The surface this binder covers is a stretch of β-strands and adjoining loops on a bacterial adenylate cyclase, an enzyme that makes cyclic AMP.

Target sequence: MAQEIERKFLVDLEKLQLPEQGLTICQGYIPTADKTAVRVRIMGNKAFLTLKGENRGAVRTEFEYEIPTDDARQMLAELCKGPVVDKIRYLITHKAHLWELDIFSGDNQGLVVAEVELDNEDEQLDLPMWITDEVTHDPRYFNSNLLSHPFKNW

Starting binder, a 67-residue helical miniprotein: MEENFSPKQRRRLKKLRKKAKRGSIDEEFIKEAAQLFYEILYSNDSKEVRREVVRVFREDGFLELIN

The two are predicted to dock like this:
């Protein structure tokens, strides 16, 4: 089983010229009775319904369906029970790695983070000049914590 | 292999691989490779798809070219 390894960092936007196009993301979660995750996400002009089962060994059940954007808006407004996350995601390649840079708005306005997925823990990573502190293990920046304790309340 | 790519995307990738094998790596090649790479990324929000396209393009030596 391949390991899924991500590192998360803060960003100095003064050292980075953002691409002209970013991908707008608005997402929320529909509650379930167990650990099944049901996510509604509007991404640019498309919308998706994603169902993820509990991690059990090497296999995780996942389904993703493109859905009408108007349905997604109604699901977000009426069926999602937690906070809605709003952000713009920029996809930036740097020396054979894909970086995902998220600039948050709404309840998390002011938060800018970048993530990179690695093939293994020992992989050498050339950090772009716009990367600052690593926050991979800082619980405040976990997606789960940002849902319950958004950046504006830090 | 490449299960998350559409048949059209697979054909485009096959053409790029043929061009690279012949040594035809020019500006048009780089543009076509970048277009395909980002098209796949933006057409699906799955981490599995993102890992697959990054892995495939890195293994082909294309990812370094589209920086």

All structures and outcomes here are computed, not measured, with each effect coming from a comparison of predicted interfaces. Every mutant carries substitutions in the binder and is compared with the incumbent, the best design so far.

## Mutant 1

Does E64F, in helix 4, help, hurt or make no difference? The prediction is neutral. The binder finds no reliable placement with either glutamate or phenylalanine here, so the starting design remains the incumbent.

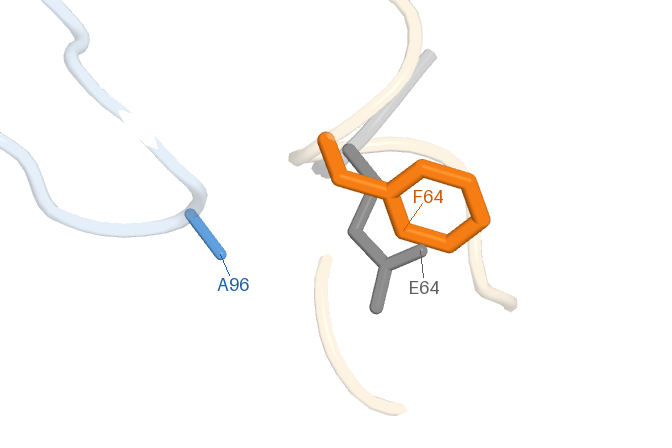
E64F near target A96, with the old side chain gray, the new one orange and target residues blue. Each close-up shows one of several predicted models, with close polar atoms joined by dashes; the text follows the consensus of the predictions, so the two can differ.

## Mutant 2

Does K47E/R51F/I66L disrupt association? Yes, predicted association suffers. Helix 3 loses positive charge and helix 4 trades one aliphatic residue for another, but neither design docks convincingly, so contacts cannot explain the drop.

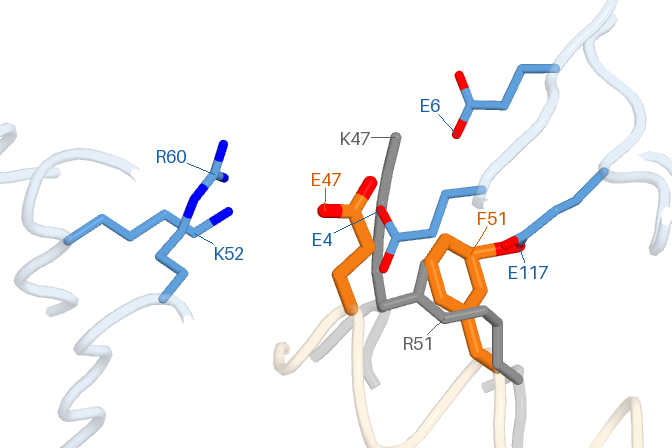
R51F and K47E with target E4, E6, K52, R60 and E117.

## Mutant 3

How does N44Q affect the favourability of binding? The computed favourability goes up. A credible pose appears, with the longer amide, in the loop after helix 2, just grazing target M43 and F48. So light a contact hardly explains the gain, and the loop may simply sit better. This mutant becomes the incumbent.

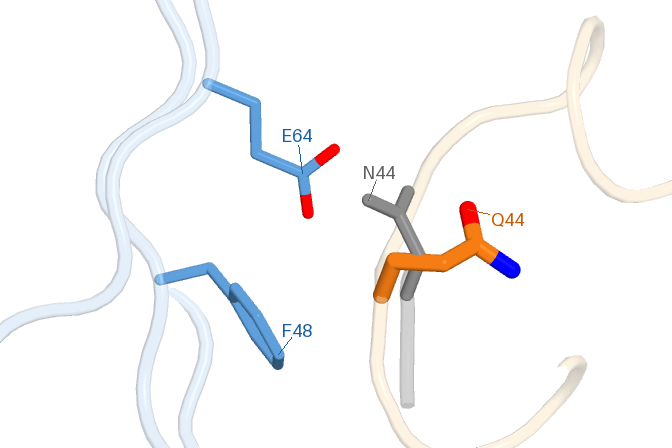
N44Q with target F48 and E64.

## Mutant 4

Is it true that L63F leaves binding unaffected? Yes, essentially, in the prediction. Like leucine, the phenylalanine on helix 4 rests against target T93 and A96, suggesting that extra bulk adds little. Binder Y42 gains a hydrogen bond to the target's L91 backbone, but the incumbent stays.

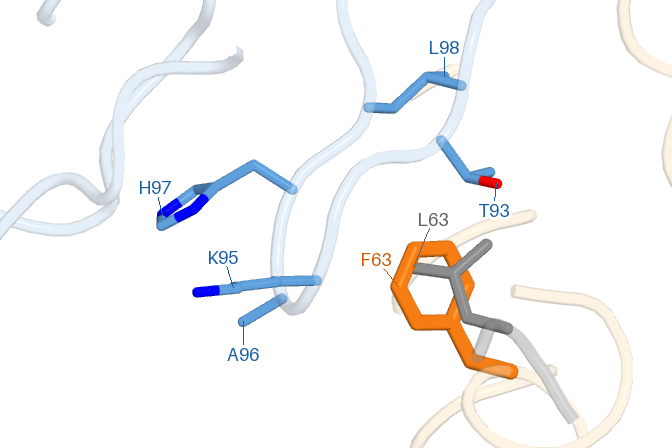
L63F with target T93, K95, A96, H97 and L98.

## Mutant 5

How does L41F/R50K/L63Y change engagement with the target? Modelled engagement weakens greatly, and the pose becomes unreliable. In the incumbent, L41 on helix 2 nestles against target L91 and L98, R50 on helix 3 forms a salt bridge with target E100, and L63 meets target T93 and A96. Larger rings may crowd these sites, or lysine may replace arginine poorly, but the effects cannot be separated.

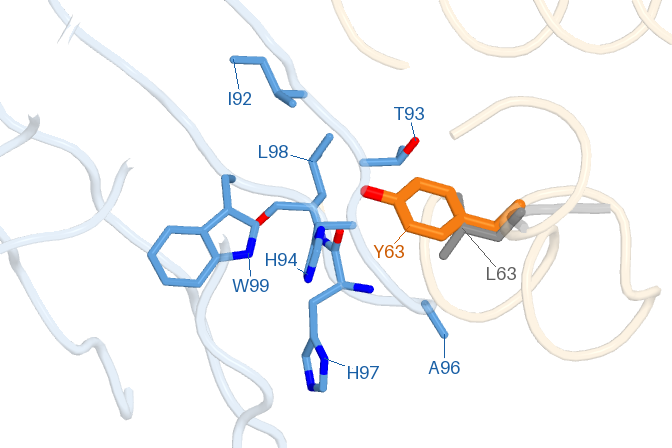
L63Y, laid onto the earlier pose, with target T93, H94, A96, H97 and L98.

## Mutant 6

Is Y42F/R50Q/R58K helpful, harmful or neutral? It is predicted to be very harmful, leaving no dependable pose. Binder Y42, which lies against target L23 and L91, loses its hydroxyl, and position 50 loses the charge that pairs with target E100. Lysine may not reproduce the way R58, on helix 3, bonds to target D119 and the A96 backbone. Any of these could contribute.

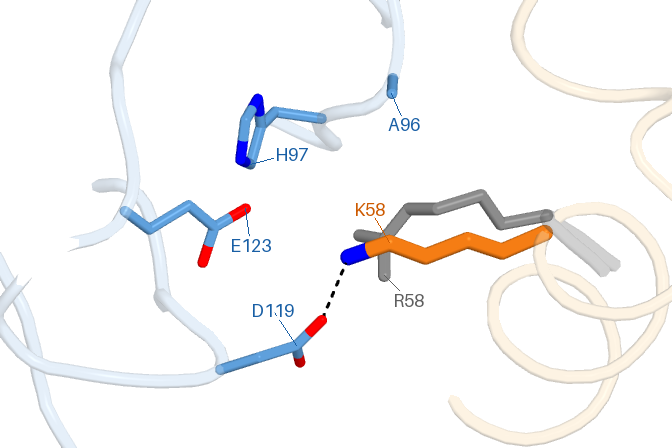
R58K with target A96, H97, D119 and E123.

## Mutant 7

Does R51E interfere with association? Yes, predicted association is severely disrupted, and the binder no longer docks reliably. R51 on helix 3 forms a salt bridge with target E117. Glutamate would face a like charge, so this lone substitution suggests that the acidic patch needs a positive partner.

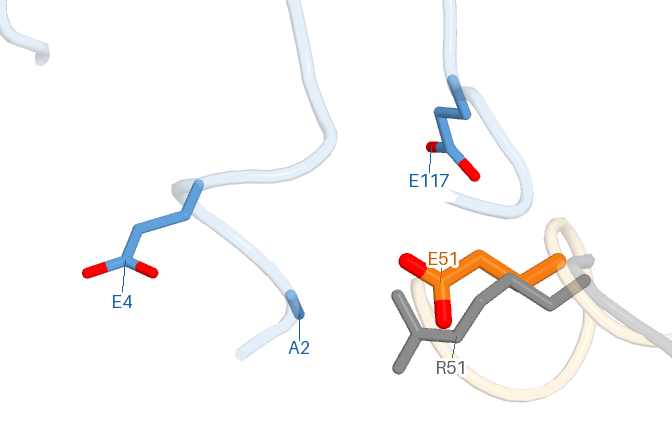
R51E with target A2, E4 and E117.

## Mutant 8

What does N67Y do to the favourability of binding? It goes down in the prediction, and the pose becomes uncertain. The binder's terminal asparagine hydrogen-bonds to target T93, and a bulky ring probably cannot take its place.

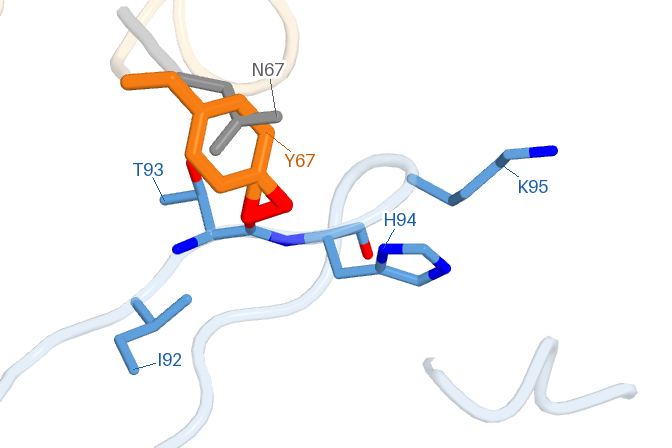
N67Y with target I92, T93, H94 and K95.

## Mutant 9

Would N67S leave binding unchanged? No, predicted binding rises. Serine gives up the hydrogen bond to target T93, but settles against T93, H94 and K95 and bonds to the A96 backbone. Binder Y42 also gains a bond to the target's L91 backbone. Taken with the tyrosine result, this suggests that a small residue fits this turn best. N67S joins N44Q in the incumbent.

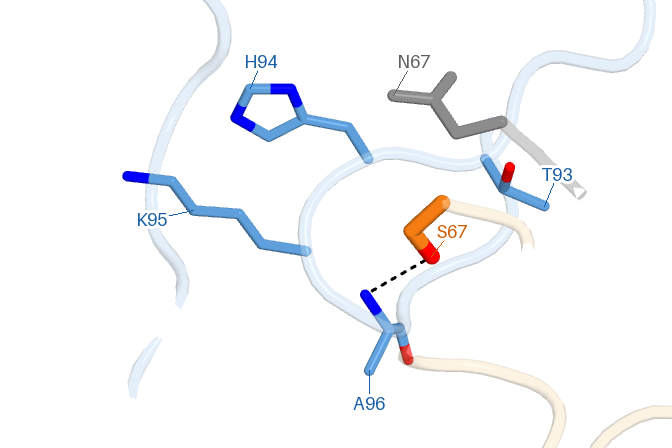
N67S with target T93, H94, K95 and A96.

## Mutant 10

How does L41D/S43N/D45K alter engagement? Computed engagement weakens sharply, and the binder adopts a different pose. D41 replaces hydrophobic contact with target L91 and L98 by a negative charge near target E100. In the loop, K45 makes no lasting contact, whereas aspartate pairs with target R39 and R41. N43 hydrogen-bonds to target R41, replacing a backbone bond to target K46. The charge at binder position 41 is a plausible culprit, though it is not tested alone.

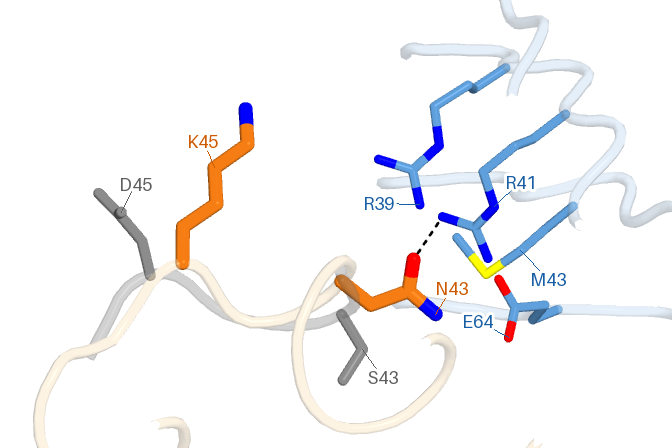
D45K and S43N, with the old binder laid onto the new pose, near target R39, R41, M43 and E64.

## Mutant 11

Does K14A help, hurt or do neither? It is predicted to do neither. This helix 1 position makes no persistent contact as lysine or alanine, and the incumbent stays.

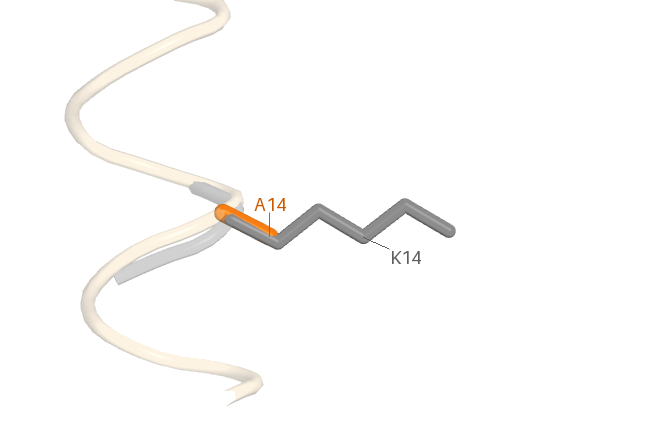
K14A, with no target residue close enough to draw.

## Mutant 12

Does F37M/Y42E/R51A disrupt association? Yes, badly in the prediction, with no trustworthy pose left. Helix 2 loses the F37 ring against target T93 and L98 and the Y42 ring against target L23 and L91. Alanine cannot keep R51's salt bridges to target E4 and E117. Each loss could matter, and none is isolated.

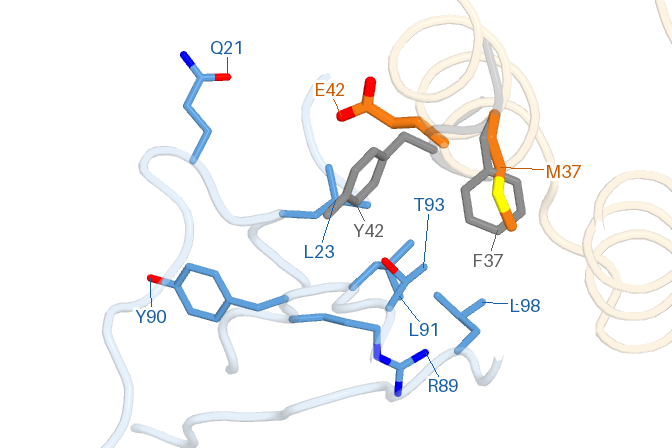
Y42E and F37M, laid onto the earlier pose, with target Q21, L23, L91, T93 and L98.

## Mutant 13

How is the favourability of binding affected by Q44D? The computed favourability goes down. Aspartate gains a salt bridge to target K46, and binder Y42 reaches target Q21 and G22. However, neighbouring binder D45 loses its salt bridge to target R39 and its packing against R41, although it also escapes the like charge of target E64. The new ion pair seems not to repay the rearrangement, so Q44 stays.

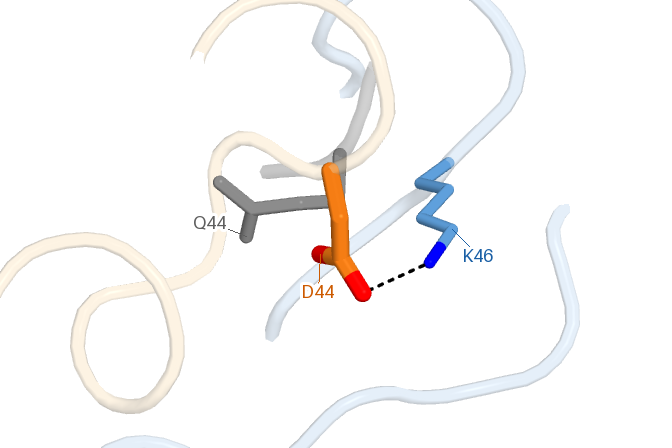
Q44D, with the old binder laid onto the new pose, beside target K46.

## Mutant 14

Is it true that R11E/S43E/D45P leaves binding unaffected? No, predicted binding rises greatly. Position 11 on helix 1 stays out of contact, and E43 only brushes target K46, where serine made a backbone hydrogen bond. P45 abandons aspartate's salt bridges and nearness to target E64, and lies against target L23, M43, K46 and F48.

Binder Y42 trades its bond to the target's L91 backbone for one to the Q21 backbone, while binder K47 and R51 lose salt bridges to target E6 and E4, respectively. A rigid, nonpolar proline on a largely hydrophobic patch is an attractive explanation, but the three substitutions share the credit. All enter the incumbent.

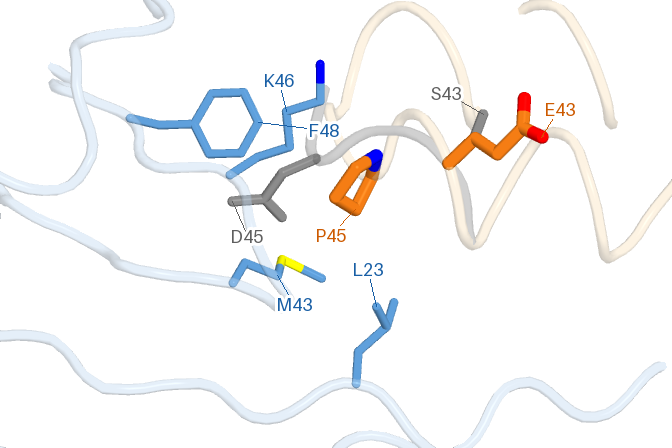
D45P and S43E, with the old binder laid onto the new pose, near target L23, M43, K46 and F48.

## Mutant 15

How does E39S change engagement? Modelled engagement weakens greatly. Neither residue at this helix 2 position makes steady contact, yet binder P45 loses target L23 and binder S67 loses its bond to the target's A96 backbone. The effect looks indirect, perhaps because serine supports a helix less well.

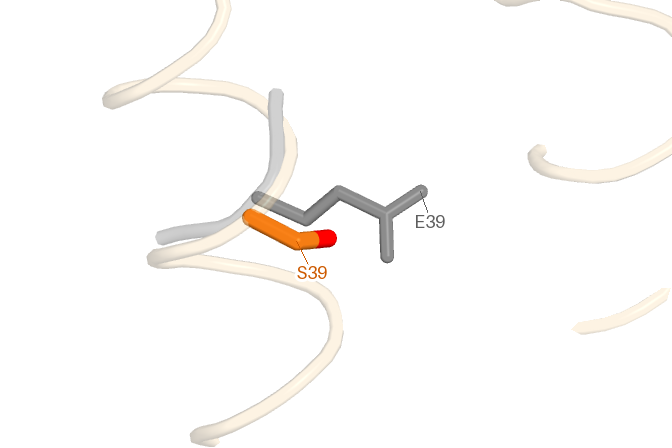
E39S, with no target residue close enough to draw.

## Mutant 16

Is Y42F/P45D/E64F a help, a hindrance or neutral? It is predicted to be a major hindrance. F42 lacks tyrosine's bond to the target's Q21 backbone and shifts to target L23 and L91. D45 pairs with target R41 but keeps only M43 of proline's partners. Binder F64 gains packing on target K95 and A96, and salt bridges rearrange along helix 3. The result fits a preference for Y42 and P45 without isolating either.

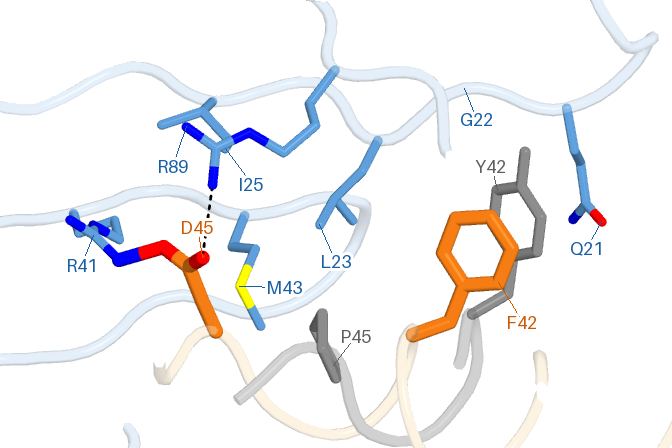
P45D and Y42F with target Q21, G22, L23, R41 and M43.

## What the target wants

The best design is mutant 14, which carries R11E/S43E/N44Q/D45P/N67S. Its interface is confidently predicted and rates far above that of the start.

Final sequence: MEENFSPKQRERLKKLRKKAKRGSIDEEFIKEAAQLFYEILYEQPSKEVRREVVRVFREDGFLELIS

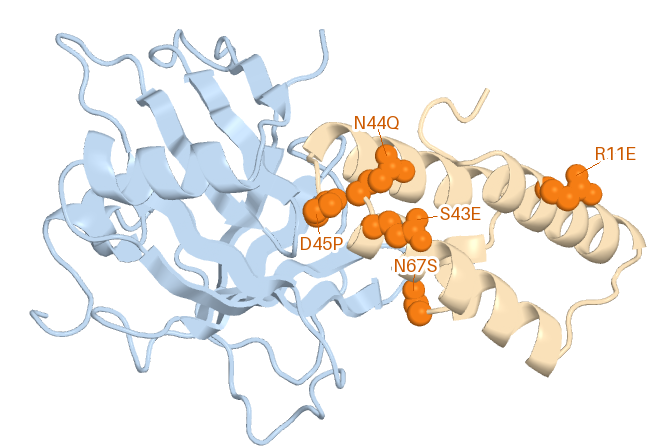
The final complex, with the target pale blue, the binder pale orange and side chains that differ from the start as orange spheres.

The predictions favor a hydrophobic centre, with binder F37, Y38, L41, V54 and L63 covering target L91, T93, A96 and L98. Tyrosines add hydrogen bonds, Y38 to target T93 and Y42 to the target's Q21 backbone. Binder P45 sits on target L23, M43 and F48, following a glutamine at position 44. Several of these preferences rest on contacts or combined substitutions alone.

The target's acidic residues favor positive partners: binder K47 for target E4 and E62, R50 for E100 and E117, R51 for E117, and R58 for D119. At the binder's end, a small serine at 67 suits the backbone of target K95 and A96.

The predictions disfavor glutamate at binder position 51, aspartate at 44, tyrosine at 67 and serine at 39, even though that last position makes no steady contact. Less certainly, they argue against charge at 41 and against replacing Y42 or P45.